The target is an extradiol ring-cleavage dioxygenase LigAB LigA subunit domain-containing protein from Pseudomonadota.

Target sequence: MSRRDLEKFLFRFDKEPDLQAAFAEAPEKAFAAFDLSEAEVAVLAARDVATLYEWGLHPLLIRNFAGTVGVRYVGEYRRRGLT

Starting binder: MSAKEILKRANYLYGKIDKELYKAFETYDEEGEAAAKKIERLSEIFKKAQKIEIAVLSNGDTSLAAELEKIFEEFLQ

Structure prediction before any mutation:
Amino acid sequence: MSRRDLEKFLFRFDKEPDLQAAFAEAPEKAFAAFDLSEAEVAVLAARDVATLYEWGLHPLLIRNFAGTVGVRYVGEYRRRGLT
Amino acid sequence: MSAKEILKRANYLYGKIDKELYKAFETYDEEGEAAAKKIERLSEIFKKAQKIEIAVLSNGDTSLAAELEKIFEEFLQ
């Protein structure tokens, strides 16, 4: 999936409470209906916001995702040397 | 401005950027390259504000309030 297509997916995730709830229950299953690569699913399920940032995704979409899934992105960015 | 005020101000800007980002993604299939350019511009503005937020959260650096206002001006054109 292209970077822009993954960003469109993250945008939808941020706006769809059912998808957010499905992620909270079973992260890998929440994305099963989407055409995401195995690597993309793994990174999202791990809530690996630093890898999303390294992939060049829109940083506001990453911040919104982090807020929804309960990750403090500032700490993760600093740990990975991204700030 | 205090650290709390700077963080509130930055988050207010993020809300404005988010609204514009939402519009750009909603119209992407119709507007194509124009929407893509807007999305990229919003990313650059957000990154500038996010650097200020990180500096305040990490070090309590309140000297950046004027710079944050310049970023607001850039957002508004």

All structures and binding outcomes here are computed predictions, and none has been measured.

The first mutant, F25->Y/F46->H, has much lower predicted affinity than the starting binder. Binder F25, on helix 1, lies against target E7, K8, F11 and L61, while binder F46, on helix 2, covers target P59, L60 and R63. Both new rings are more polar, which may suit these partly hydrophobic patches poorly, but the mutant cannot be placed reliably on the target.

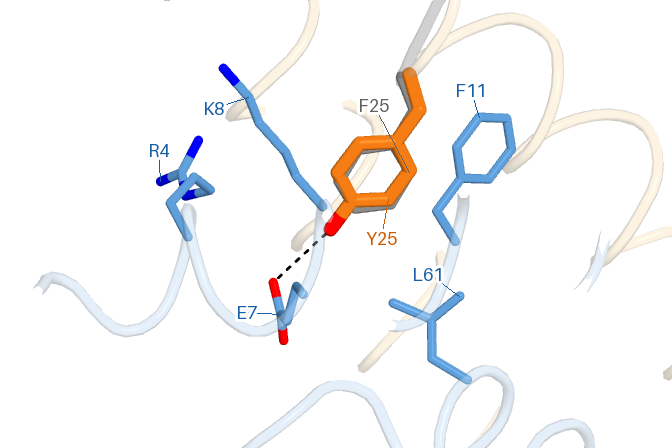
Binder F25->Y, with the old side chain in gray, the new one in orange, and target R4, E7, K8, F11 and L61 in blue. Here and below, any dashes link polar atoms that lie close in one sampled model; the text goes by what most predictions agree on, which may be fewer bonds.

With Y14->F/S43->N/L57->A, predicted affinity is lower. In the starting binder, Y14 leans on target R63, S43 meets target H58 with side-chain contact and a backbone hydrogen bond, and L57 grazes target V74. The mutant's binding position is uncertain, and no single replacement can be blamed.

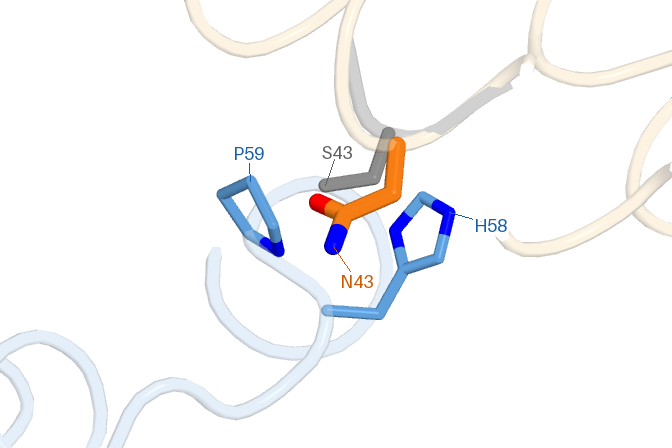
Binder S43->N beside target H58 and P59.

D18->I/I39->H/E53->M lowers predicted affinity sharply. Binder D18 forms a salt bridge with target K15 and a hydrogen bond with N64, despite sitting near the target's negative D14. Binder I39 has a backbone hydrogen bond with target H58, and binder E53 hydrogen bonds to target Y73. Removing both carboxylates plausibly costs useful polar contacts, though there is no dependable complex to inspect.

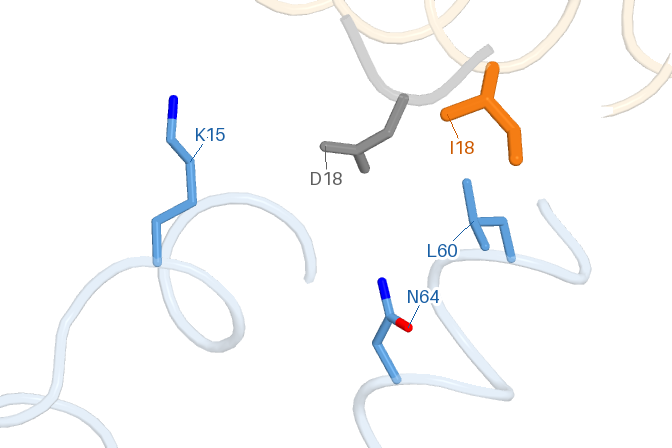
Binder D18->I with target K15, L60 and N64.

For L21->E/Y28->F/F46->L, predicted affinity is far lower. Binder L21 normally nestles among target H58, L60 and L61, and binder Y28 lies along target R4 and K8. The new contacts are unresolved, but burying a charge beside two leucines could be expensive, as could losing the ring at binder position 46.

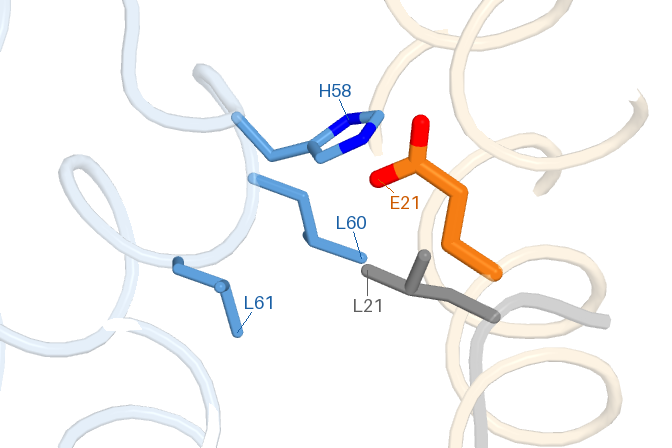
Binder L21->E near target H58, L60 and L61.

F46->W alone gives much lower predicted affinity, with no well-defined binding position. Tryptophan is still aromatic and largely hydrophobic, so the surface formed by target P59, L60 and R63 appears to be selective for phenylalanine's size and shape.

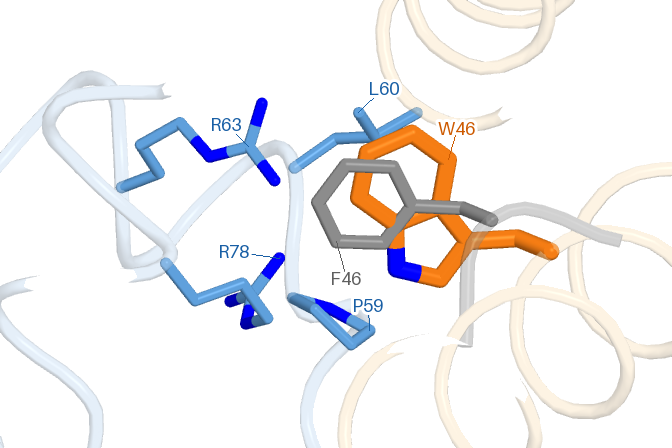
Binder F46->W with target P59, L60, R63 and R78.

N11->Y/L21->W/F46->W also leaves predicted affinity far lower. It enlarges binder N11, which hydrogen bonds to target R63, and two binder side chains bordering target L60. No reliable arrangement emerges. Since W46 is damaging by itself, this says little about the other replacements.

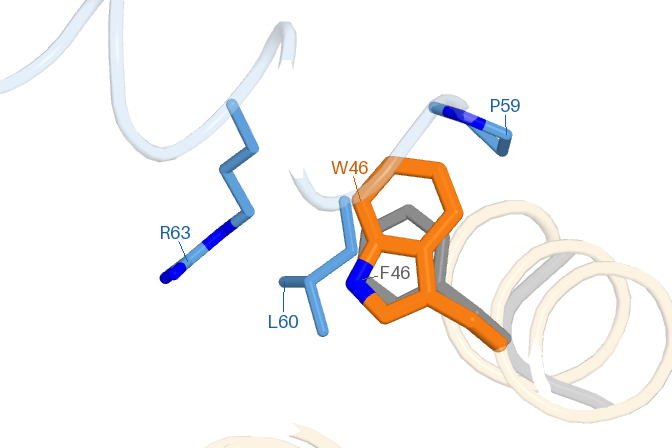
Binder F46->W near target P59, L60 and R63, with the mutant laid onto the earlier design's pose.

With F25->N, predicted affinity is much higher, and this mutant becomes the running best. Asparagine gives up the ring's contacts with target E7, K8 and L61, keeps F11 and adds a hydrogen bond to target R4. Meanwhile, binder L21 reaches target F11 and binder Y22 reaches target L61. The gain may come from the amide pairing with arginine while its neighbors take over the hydrophobic surface.

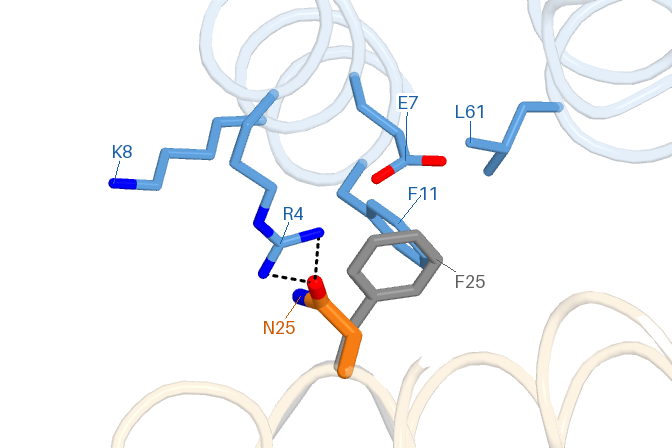
Binder F25->N among target R4, E7, K8, F11 and L61.

On that background, L21->N/F46->L makes predicted affinity far lower. Binder L21 covers target F11, H58, L60 and L61 in the running best, a job that small, polar asparagine is unlikely to do. Leucine may also fit target P59, L60 and R63 poorly. Both are inferences, as the mutant's placement is uncertain.

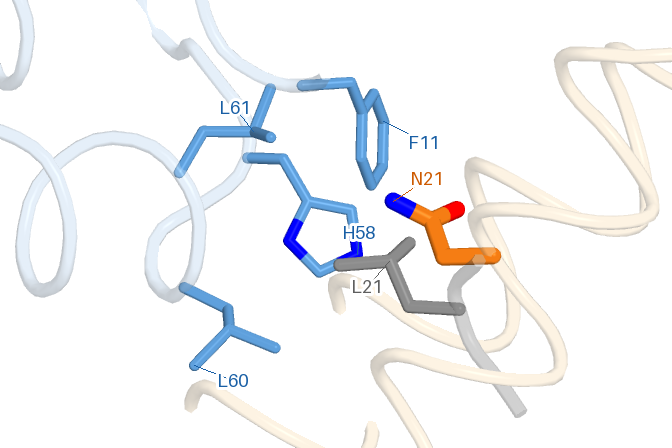
Binder L21->N with target F11, H58, L60 and L61.

Next comes I17->M/N25->F/S58->L, whose predicted affinity is higher, so all three replacements carry forward. On binder helix 2, S58 touches only target R78, whereas L58 also reaches V74 and T83. Binder M17 only brushes target L60, which I17 rests against. Restored F25 trades the hydrogen bond to target R4 for its original contacts. Binder L21 and Y22 lose their added contacts, while binder Y28 gains contact with target K8, and binder E53 and I54 with target Y73. Leucine's wider nonpolar reach is a plausible source of the gain, but it is not isolated, and nothing here shows that restoring F25 helps.

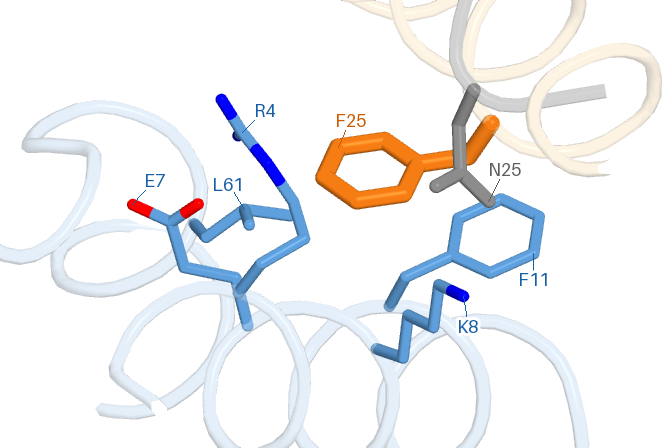
Binder N25->F among target R4, E7, K8, F11 and L61.

S43->D drives predicted affinity much lower. Aspartate keeps serine's contact and backbone hydrogen bond with target H58, and the only loss is binder E53 resting against target Y73. The contacts hardly explain so large a drop, although partly burying a charge might.

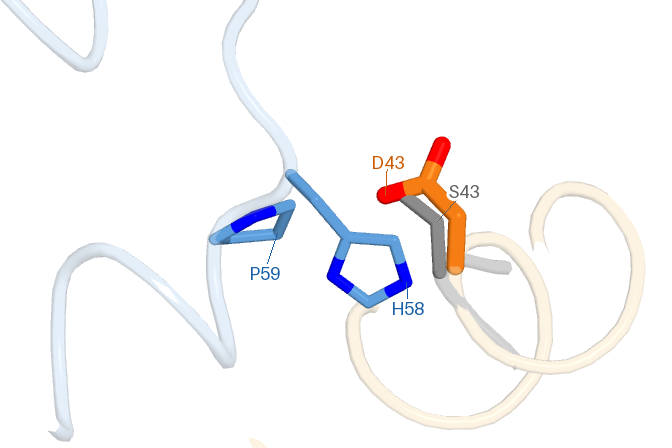
Binder S43->D beside target H58 and P59.

The mutant N11->L/D29->E/I54->V has far lower predicted affinity than the running best. Binder L11 cannot make asparagine's hydrogen bond and just skims target R63. Binder E29 keeps the charge of D29 but loses its salt bridge to target K8. Binder V54 meets target V74 instead of Y73 and T83. Even conservative replacements can change contacts, though their individual costs are unknown.

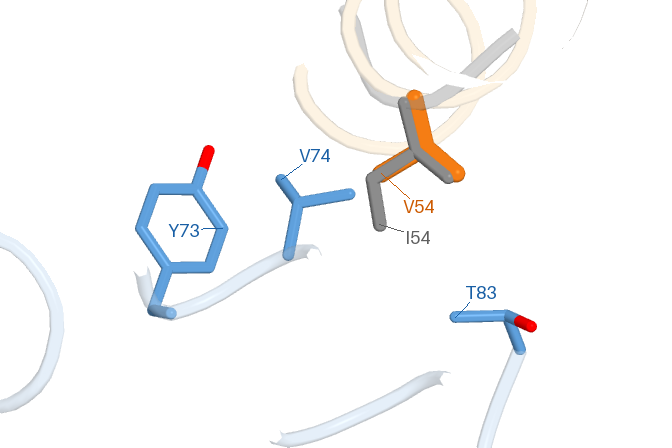
Binder I54->V with target Y73, V74 and T83.

After F25->M/F46->I, predicted affinity is much lower. Binder M25 retains only target F11, and binder I46 holds target P59 and L60 but misses R63. Binder E53 also loses a salt bridge to target R63. Both new side chains are hydrophobic, so the problem may be their shape and reach.

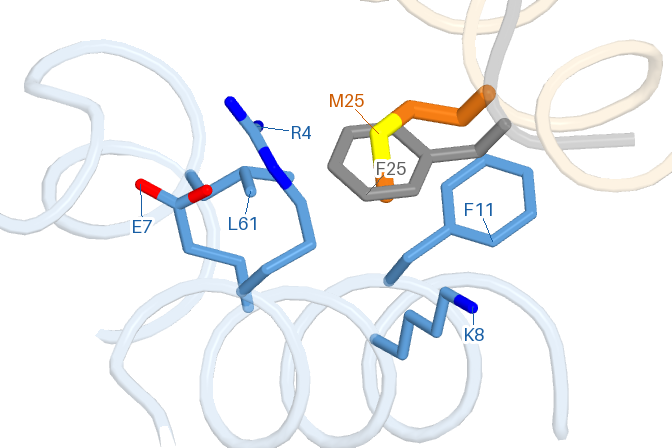
Binder F25->M among target R4, E7, K8, F11 and L61.

D18->E/L21->V/L42->Q yields far lower predicted affinity. Binder E18 keeps the hydrogen bond to target N64, stays near D14 and adds contact with L60, while binder position 42 remains marginal. The shorter V21 touches target H58 but loses L60 and L61, and binder I39 loses its backbone hydrogen bond to H58. These losses may outweigh binder Y22's new contacts with target D14, L60 and N64.

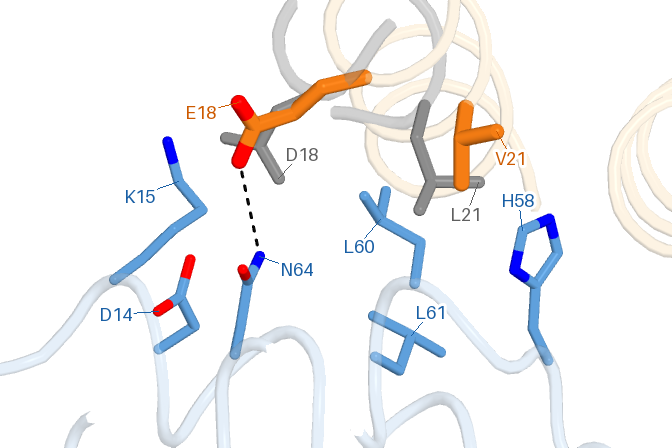
Binder D18->E/L21->V with target D14, K15, H58, L60, L61 and N64.

Y28->L leaves predicted affinity about the same, and the running best keeps tyrosine. Leucine still lies against target R4 but gives up a hydrogen bond to it and the contact with target K8, suggesting that those interactions add little.

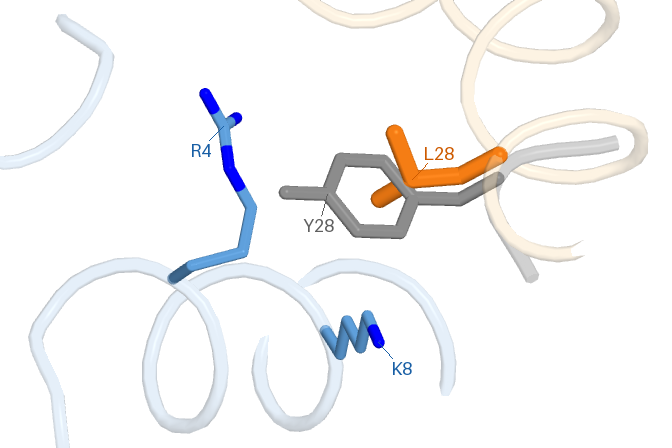
Binder Y28->L beside target R4 and K8.

For Y14->F/Y22->E, both on binder helix 1, predicted affinity is higher, making this the running best. F14 leans on target R63 just as tyrosine does. E22 keeps contact with target F11 and turns a simple contact with target K15 into a salt bridge. Binder Q50 also gains a hydrogen bond to target Y73. The new charge pair is an appealing explanation, but neither replacement is tested alone.

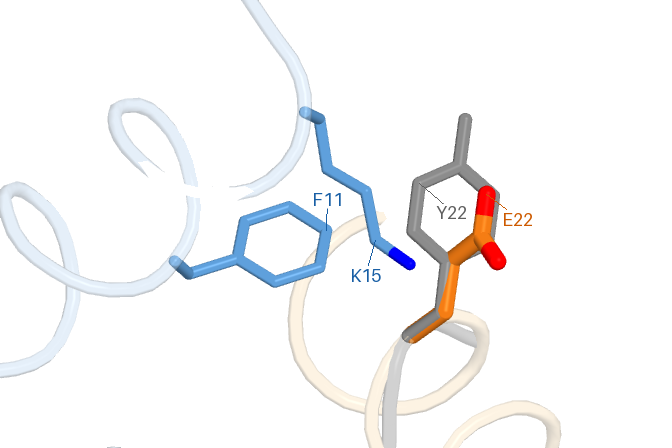
Binder Y22->E with target F11 and K15.

F46->I/Q50->Y lowers predicted affinity greatly and leaves the binding position unresolved. Isoleucine removes the ring covering target P59, L60 and R63, while a bulky tyrosine may be unable to reproduce binder Q50's hydrogen bond to target Y73.

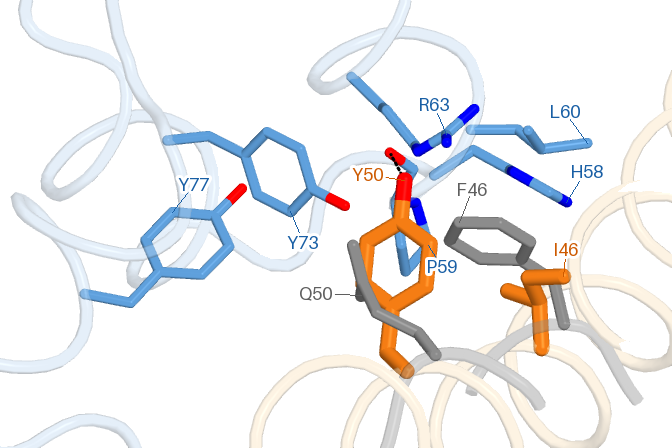
Binder F46->I/Q50->Y with target H58, P59, L60, R63, Y73 and Y77.

With D18->Y/F25->K/Q50->V, predicted affinity is much lower. Binder Y18 hydrogen bonds to target D14 and spreads over L60, L61 and N64, but forfeits the K15 salt bridge and N64 hydrogen bond. Binder K25 pairs with target E7 and keeps F11, losing K8 and L61. Binder V50 touches target Y73 without hydrogen bonding, and binder Y28 leaves target R4 and K8. The new contacts apparently do not repay the losses.

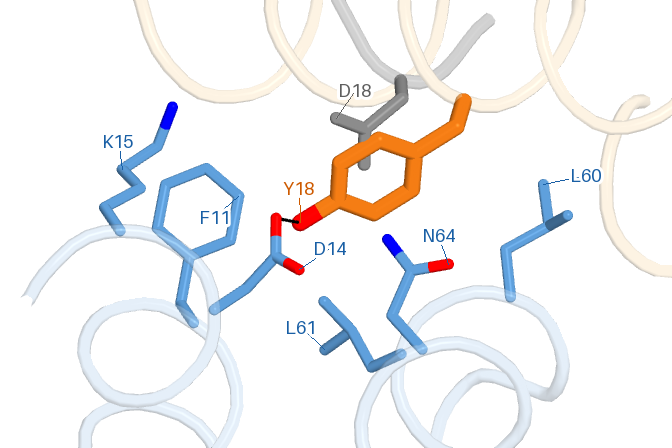
Binder D18->Y with target F11, D14, K15, L60, L61 and N64.

Y28->L, now in the binder carrying F14 and E22, leaves predicted affinity essentially unchanged and is not kept. Leucine again holds target R4 and releases K8, so the aromatic ring seems dispensable.

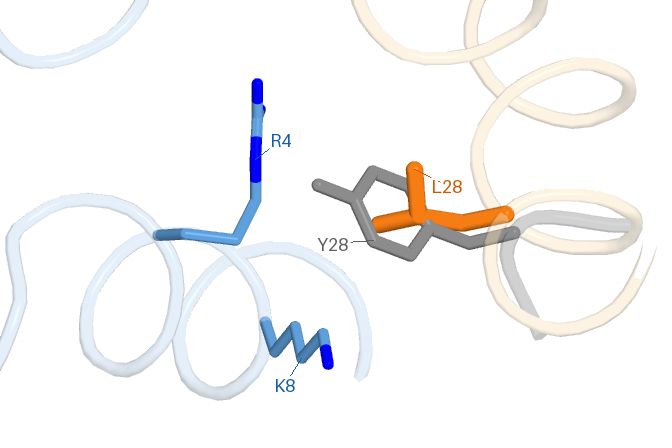
Binder Y28->L with target R4 and K8.

The best design overall is the starting binder with Y14->F/I17->M/Y22->E/S58->L, and its predicted affinity is much higher than the start's.

Final binder: MSAKEILKRANYLFGKMDKELEKAFETYDEEGEAAAKKIERLSEIFKKAQKIEIAVLLNGDTSLAAELEKIFEEFLQ

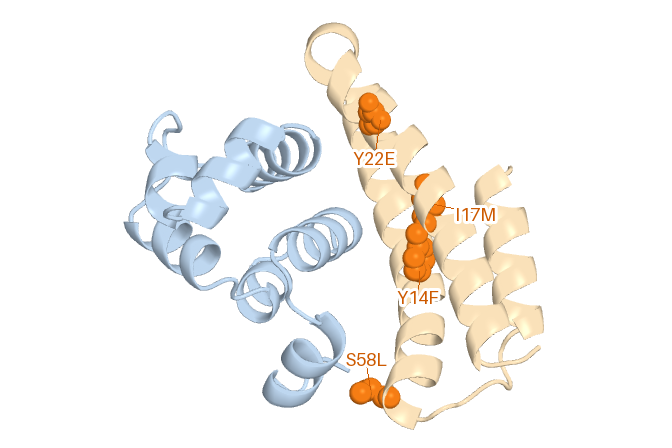
The whole final complex, with the target in pale blue, the binder in pale orange and the side chains that differ from the start as orange spheres.

The predictions favor a binder with a closely fitted hydrophobic center: L21 against target H58, L60 and L61, and F46 against target P59, L60 and R63. Every mutant altering either has much lower predicted affinity, although only F46->W is tested alone. Beside them, neutral S43 suits target H58.

Around that center, the predictions favor acidic binder residues at 18 and 22 facing target K15, D29 near target K8, and hydrogen-bonding side chains at 11 for target R63 and at 50 and 53 for target Y73. They also favor nonpolar binder I54 and L58 by target V74 and T83, with a ring at 14 against target R63. These preferences all rest on combined replacements. Binder position 25 can hold phenylalanine, but asparagine does much better in the only direct comparison, and position 28 accepts tyrosine or leucine.

The clearest things to avoid in the binder are tryptophan at 46 and aspartate at 43. The combined mutants also argue against changing the size or polarity of L21, putting other side chains at 46, or trading the surrounding hydrogen bonds and salt bridges for nonpolar contact.